Client: A lone histidine sits among the mostly hydrophobic side chains of this site on ClpS, the Clp protease adapter.

The target sequence: MSKKNDWLDFDQLAEDKVRDALKPPSMYKVMLMNDDYTPMEFVIDVLQKFFSYDVERATQLMLTVHYRGKAICGIFTAEVAETKVAMVNEYARENEHPLLCTLEKA

The starting nanobody: EVQLVESGGGLVQAGGSLRLSCAASGFTLSNGFMGWYRQAPGKQRVVVASIFGSGVKYYPDSVKGRFTISRDNAKNTVYLQMNSLKPEDTAVYYCAKLERLGSDPDHWGQGTQVTVSS

The predicted pose of the binder on its target:
């Protein structure tokens, strides 16, 4: 599992610093995929709960999933991305929705 | 029972404007996810605007800057203001209630014809 600080928006951390800038970790896109069954409000809830978006940004990302097939929810190191994917998928299944969260190397 | 009734369609010259209305009943609009769709002859229905309970709005590039969706929660009515109309905007316009990803909306109005002459 990734370190707890790796969930931060990496654009704000890309000004790099020092030693970490010398050996940047591989980064992964965490994505939500469209389906025909998951309620739109549930997708907004996921985006707020696991990715810390406010309601306006979460709604915009949900619409990107709905109209464009998928949306990038964030970009993280491998361990953080894997943890986000696992938590989102487990939450969706506990709530009986087929929503799929995936990752892809950035 | 959810009912959606569109009005305001008609014939307009290119460059003109129309305002469509969608009177909703059977649910509270302030909590609803609503969209306007259009269907040109021989084509599928496509979204042209959406509005959500938070007030967040969506427009595809083909109409962005020309169309504006809005709602009046006291009247339980959604509007589509269409400006700078083009002949390619000619279609039947439908109001719809959105609930789930990917699916066609659960409820549609009857549609209102918009014809834009050159």
């Amino acid at each position: 599992m990734s370190k707890k600080n790796d969930w931060l928006d990496f654009d704000q951390l890309a000004e790099d610093k020092v030693r970490d800038a010398l050996k940047p970790p591989s980064m992964y896109k965490v994505m939500l995929m469209n389906d025909d069954y998951t309620p739109m409000e549930f997708v907004i809830d996921v985006l707020q709960k696991f990715f810390s978006y406010d309601v306006e940004r979460a709604t915009q990302l949900m619409l990107t999933v709905h109209y464009r097939g998928k949306a990038i929810c964030g970009i993280f190191t491998a361990e953080v991305a894997e943890t986000k994917v696992a938590m989102v998928n487990e939450y969706a299944r506990e709530n009986e929705h087929p929503l799929l969260c995936t990752l892809e190397k950035a | 029972e959810v009912q959606l009734v569109e009005s305001g369609g008609g014939l307009v010259q290119a460059g003109g404007s129309l305002r469509l209305s969608c009177a909703a009943s059977g649910f509270t609009l302030s909590n609803g996810f609503m969209g306007w769709y259009r269907q040109a002859p021989g084509k599928q229905r496509v979204v042209v605007a959406s509005i959500f309970g938070s007030g967040v709005k969506y427009y595809p590039d083909s109409v962005k800057g020309r169309f504006t969706i809005s709602r009046d929660n006291a009247k339980n009515t959604v509007y589509l203001q269409m400006n700078s109309l083009k002949p390619e905007d000619t279609a039947v316009y439908y109001c719809a209630k959105l609930e789930r990803l990917g699916s066609d909306p659960d409820h549609w109005g009857q549609g209102t014809q918009v014809t834009v002459s050159s």

How do they meet?

Consultant: That histidine, target His66, touches the nanobody's CDR3 loop, while CDR2 lies along a target helix. Every structure and outcome here is computed, not measured. Numbering is sequential along each chain, not an antibody scheme. Substituted residues always belong to the binder, and the partners they touch to ClpS.

Client: What about tyrosine in place of Phe33 and lysine in place of Phe52? The first ring touches Met40, Glu41 and Ile44, the second Thr59, Met62 and Leu63.

Consultant: The modelled interface deteriorates sharply, with no reliable binding pose. Polar groups probably suit this greasy patch poorly, though neither substitution is isolated.

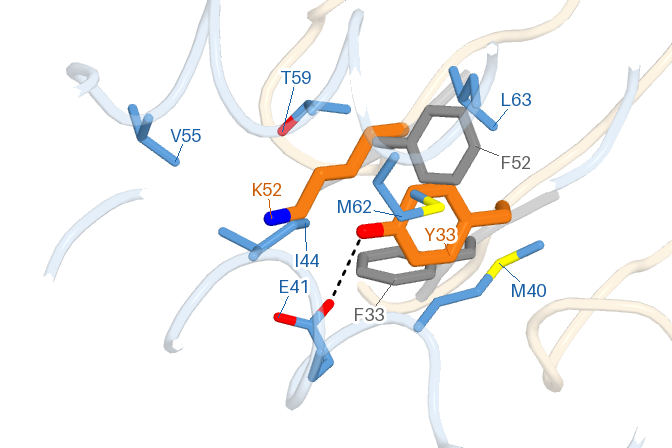
Tyrosine in place of Phe33 and lysine in place of Phe52 near target Met40 and Met62, with old side chains gray, new ones orange and target residues blue. Each close-up shows one of several predicted models, with close polar atoms joined by dashes; some don't hold up in repeat predictions, and the text doesn't count them.

Client: Alanine in place of Val56, with aspartate in place of Gly102? Val56 contacts Glu56 and Thr59, while the glycine's backbone hydrogen-bonds to Asn34, Asp35 and His66.

Consultant: This is predicted to be very harmful, and the binder's placement becomes uncertain. Target Asp35 and Asp36 may repel the added acid.

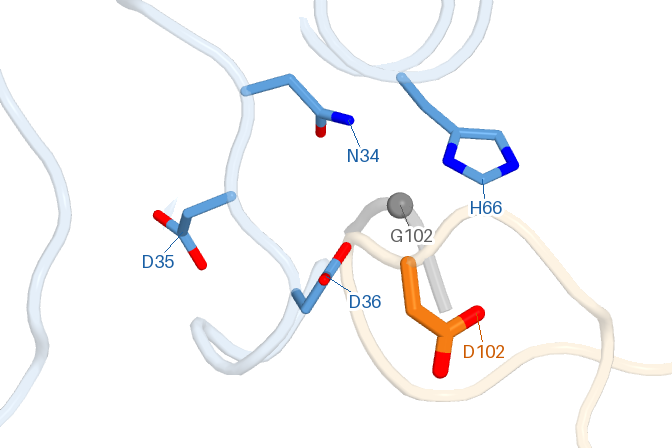
Aspartate in place of Gly102, beside target Asp35 and Asp36.

Client: And asparagine in place of Gly102, with isoleucine in place of Ser50, which hydrogen-bonds to Tyr67?

Consultant: Again the modelled interface deteriorates greatly, leaving no dependable pose. Isoleucine lacks serine's hydroxyl, and asparagine may crowd the loop.

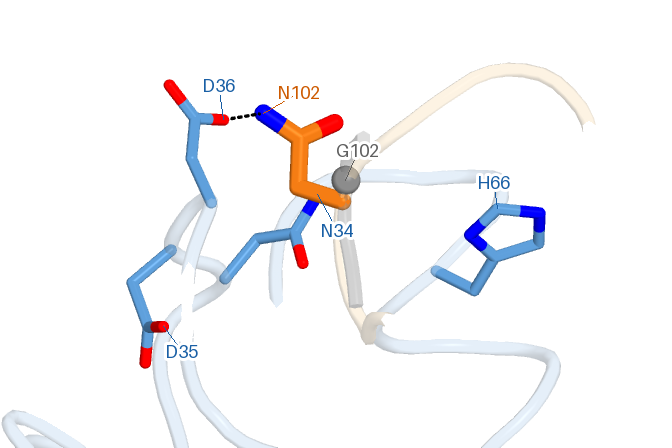
Asparagine in place of Gly102, near target Asn34 and His66.

Client: Take lysine in place of Asn31, aspartate in place of Val56, leucine in place of Tyr58 and threonine in place of Arg100. Asn31 grazes Glu41, Tyr58 rests on Leu63 and Tyr67, and Arg100 spans Tyr37 to Pro39.

Consultant: Together they are predicted to be strongly harmful. Lys31 still grazes Glu41, Asp56 hardly reaches Glu56, and Leu58 loses Tyr67. Thr100 keeps Tyr37 and bonds to Asp36's backbone. Lost packing and neighboring acids may both contribute.

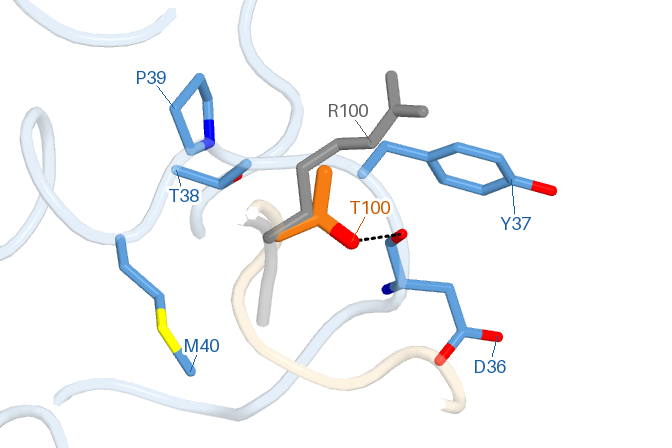
Threonine in place of Arg100, by target Asp36 and Tyr37.

Client: Along that same target loop, leucine in place of Arg100 and lysine in place of Gly102?

Consultant: The modelled interface deteriorates. Leu100 retains Tyr37 and Pro39 but not Thr38. Lys102 reaches Asp36 but loses the Asn34 bond, a possible cost.

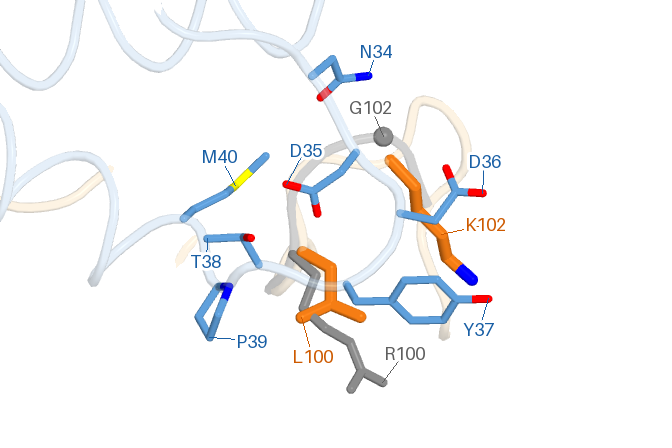
Leucine in place of Arg100 and lysine in place of Gly102, along target Asn34 to Met40.

Client: What of glycine in place of Phe52 alone, removing the ring from Thr59, Met62 and Leu63?

Consultant: It is predicted to be harmless, with no clear gain, so it is not kept. Gly52 only brushes Thr59, suggesting the ring is dispensable.

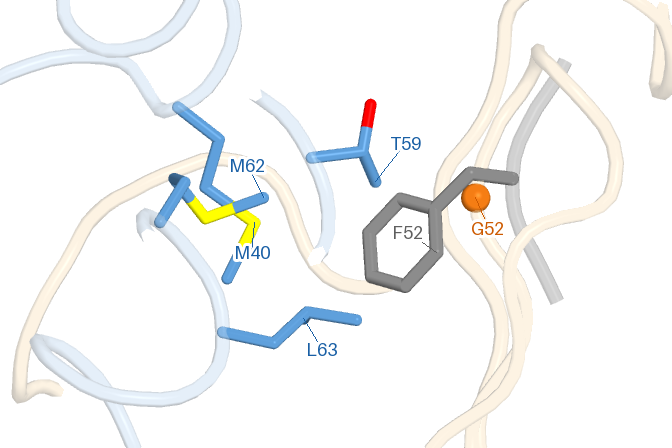
Glycine in place of Phe52, opposite target Thr59, Met62 and Leu63.

Client: Consider leucine in place of Phe52, phenylalanine in place of Ser54, serine in place of Val56 and lysine in place of Ser103. Ser54 touches Val55, and Ser103 bonds to Asp36's backbone.

Consultant: This mutant is predicted to be harmful. Phe54 keeps Val55, but Leu52 misses Met62, Ser56 makes little contact, and Lys103 drops the bond. Any of those losses could matter.

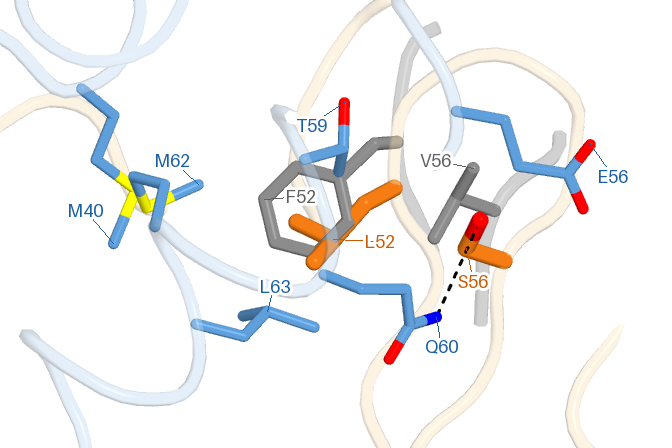
Leucine in place of Phe52 and serine in place of Val56, near target Glu56 and Thr59.

Client: How about asparagine in place of Gly102 by itself, given those bonds to Asn34, Asp35 and His66?

Consultant: Even alone, it is predicted to be harmful. Asn102 gains a bond to Asp36 and keeps His66, but loses the other backbone bonds. Glycine's small size and flexibility probably let the loop fit closely.

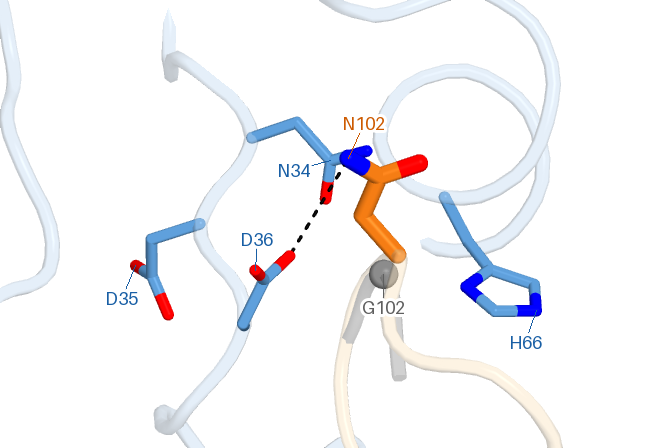
Asparagine in place of Gly102, among target Asn34, Asp35 and Asp36.

Client: Leucine in place of Gly53, which has no lasting contact, and alanine in place of Ser54, which touches Val55?

Consultant: The modelled interface improves, and this replaces the start as the best design so far. Leu53 takes over Val55, Ala54 meets Glu56, and binder Phe52 adds Met40. Extra hydrophobic burial is a likely reason, though the pair shares the credit.

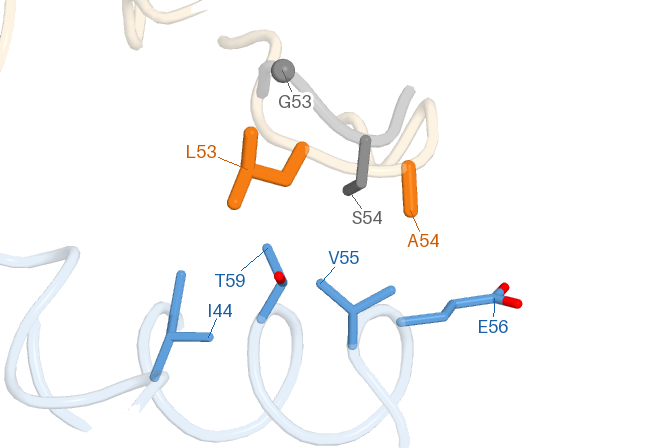
Leucine in place of Gly53 and alanine in place of Ser54, by target Val55 and Glu56.

Client: On that design, leucine in place of Phe33 and alanine in place of Val56? Phe33 still touches Met40, Glu41 and Ile44, while Val56 covers Glu56, Thr59 and Gln60.

Consultant: The modelled interface deteriorates badly. Leu33 touches Met40 and Leu63, Ala56 keeps only Thr59, and binder Leu53 loses Val55. The smaller side chains seem to unsettle neighboring packing.

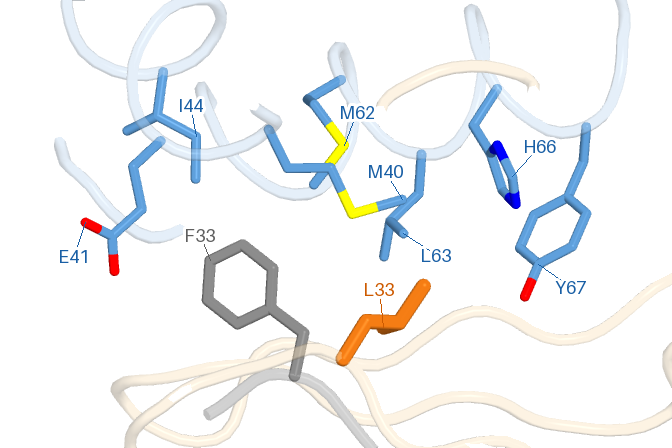
Leucine in place of Phe33, near target Met40, Ile44 and Leu63.

Client: Suppose we have aspartate in place of Phe52, phenylalanine in place of Tyr58, tyrosine in place of Leu101 and threonine in place of Gly102. Tyr58 touches Tyr67, and Leu101 nestles among Asn34, Asp35, Val43, Met62, Val65 and His66.

Consultant: That is predicted to be severely harmful. No trustworthy pose emerges, so contacts cannot explain it, but buried charge and crowding are plausible.

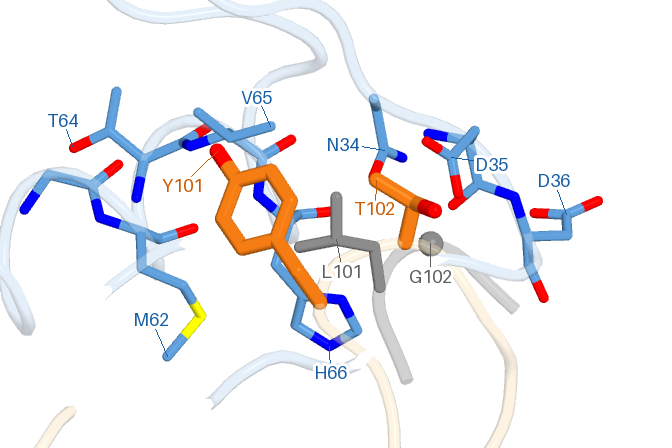
Tyrosine in place of Leu101 and threonine in place of Gly102, laid onto the earlier pose near target Asn34 and Val65.

Client: What about alanine in place of Gly32, threonine in place of Lys57, lysine in place of Arg100 and glycine in place of Ser103? The first two positions lack steady contacts. Arg100 touches Tyr37 and Thr38 and bonds to Tyr37's backbone, while Ser103 now just skims Asp36 and His66.

Consultant: The set is predicted to be helpful, and all four enter the best design so far. Lys100 keeps Tyr37, Gly103's backbone bonds to Asp36, and the His66 bond passes from binder Gly102 to Leu101. Ala32 and Thr57 gain no steady contacts. CDR3 may settle better, but no single substitution can be credited.

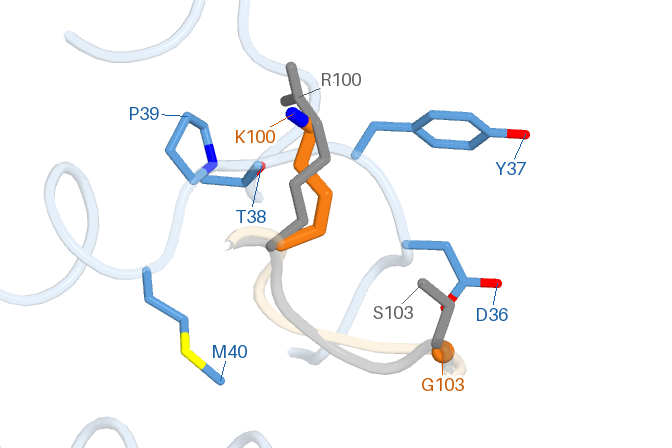
Lysine in place of Arg100 and glycine in place of Ser103, beside target Asp36 and Tyr37.

Client: And just tyrosine in place of Leu101, in its pocket of Asn34, Thr38, Val43, Met62 and Val65?

Consultant: The modelled interface deteriorates steeply. Tyr101 keeps those partners, reaches target Leu99 and bonds to target Met33's backbone, so the contacts do not explain it. Perhaps the ring is too bulky, or its hydroxyl costly to bury.

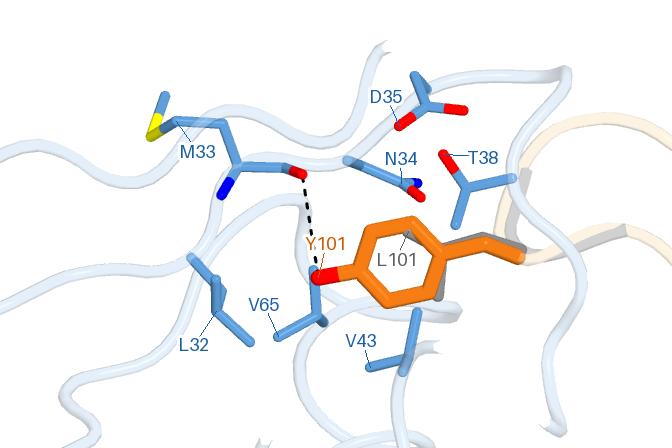
Tyrosine in place of Leu101, among target Met33, Val43 and Val65.

Client: What if tyrosine in place of Leu101 comes with leucine in place of Lys100, which leans on Tyr37?

Consultant: This too is predicted to be very harmful. The binder shifts, with Leu100 bonding backbone to backbone with Met40 and Tyr101 lying on Pro39, outside the pocket. That again suggests a poor fit for tyrosine.

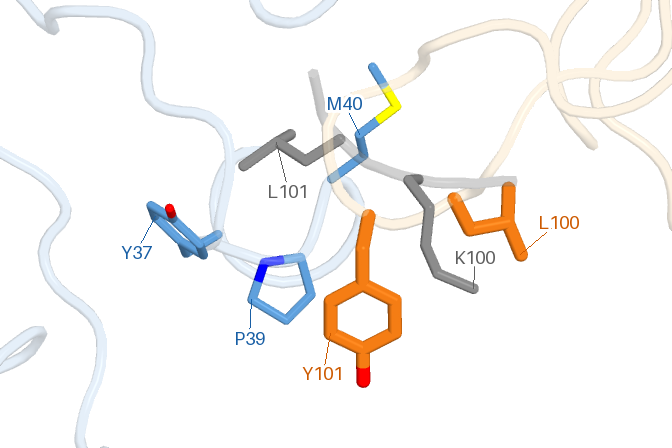
Tyrosine in place of Leu101 and leucine in place of Lys100 near target Pro39 and Met40, with the old binder laid onto the new pose.

Client: How does glycine in place of Phe52 fare in the best design so far, where the ring touches Met40, Thr59, Met62 and Leu63?

Consultant: Here the modelled interface improves, and the substitution is kept. Gly52 scarcely meets Thr59, but binder Phe33 trades Glu41 and Ile44 for Met62, Leu53 gains Thr59, and Ser50 presses against Tyr67. Leu53, absent when this change was neutral, may help use the vacated space.

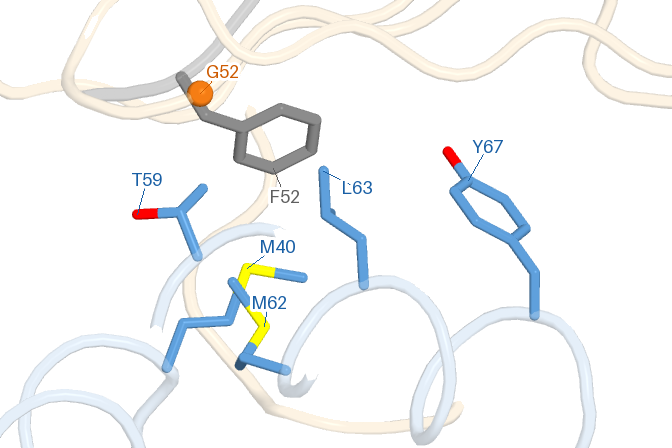
Glycine in place of Phe52, facing target Met40, Thr59 and Met62.

Client: Then isoleucine in place of Leu29, phenylalanine in place of Gly52, aspartate in place of Gly55 and arginine in place of Lys100? Leu29 and Gly55 have no stable contacts, Gly52 grazes Thr59, and Lys100 touches Tyr37.

Consultant: The combination is predicted to be harmful and is dropped. Ile29 and Asp55 find no steady partners, and Arg100 adds Asp36. Phe52 regains its contacts while its neighbors lose their recent gains, which may explain the decline.

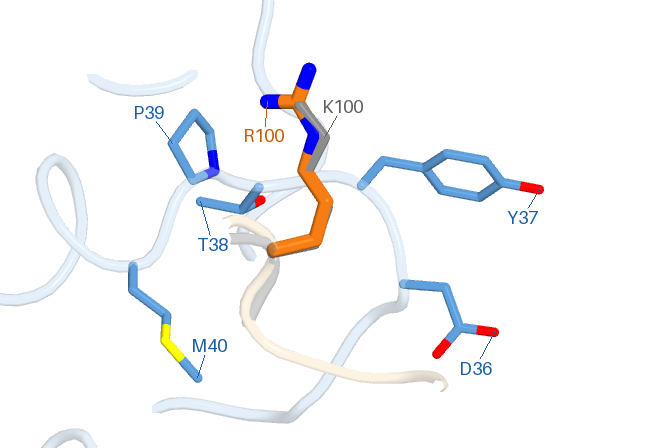
Arginine in place of Lys100, near target Asp36 and Tyr37.

Client: Which design is best overall?

Consultant: The one carrying Ala32, Gly52, Leu53, Ala54, Thr57, Lys100 and Gly103. Its interface is confidently modelled and predicted to be far better than the start's.

Its sequence: EVQLVESGGGLVQAGGSLRLSCAASGFTLSNAFMGWYRQAPGKQRVVVASIGLAGVTYYPDSVKGRFTISRDNAKNTVYLQMNSLKPEDTAVYYCAKLEKLGGDPDHWGQGTQVTVSS

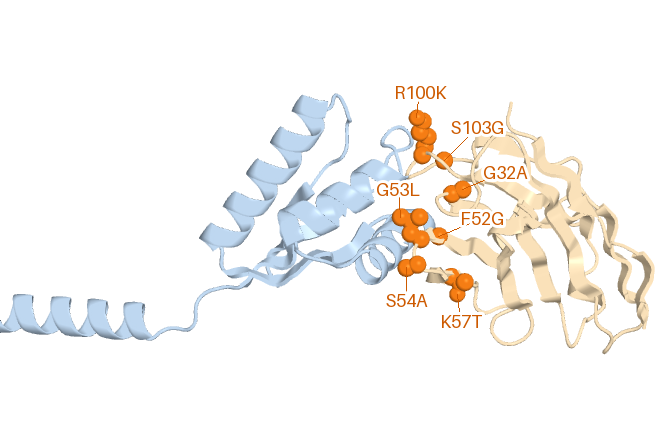
The final complex, with the target pale blue, the binder pale orange and side chains differing from the start as orange spheres.

Client: So what does ClpS want from a binder?

Consultant: The predictions favor leucine at binder position 101, in the pocket of target Val43, Met62 and Val65. Glycines at 102 and, less certainly, 103 accompany backbone bonds to target Asn34 through Asp36.

They also favor hydrophobic cover from binder Phe33 on target Met40 and Met62, and from binder Leu53 and Val56 around target Thr59, with glycine at 52 making room. Binder Ser50 and Tyr58 hold target Tyr67, though neither is tested alone.

They disfavor tyrosine at 101 and side chains at 102. On weaker evidence from combined substitutions, they also argue against charge at 52 and smaller or polar replacements at 33 and 56.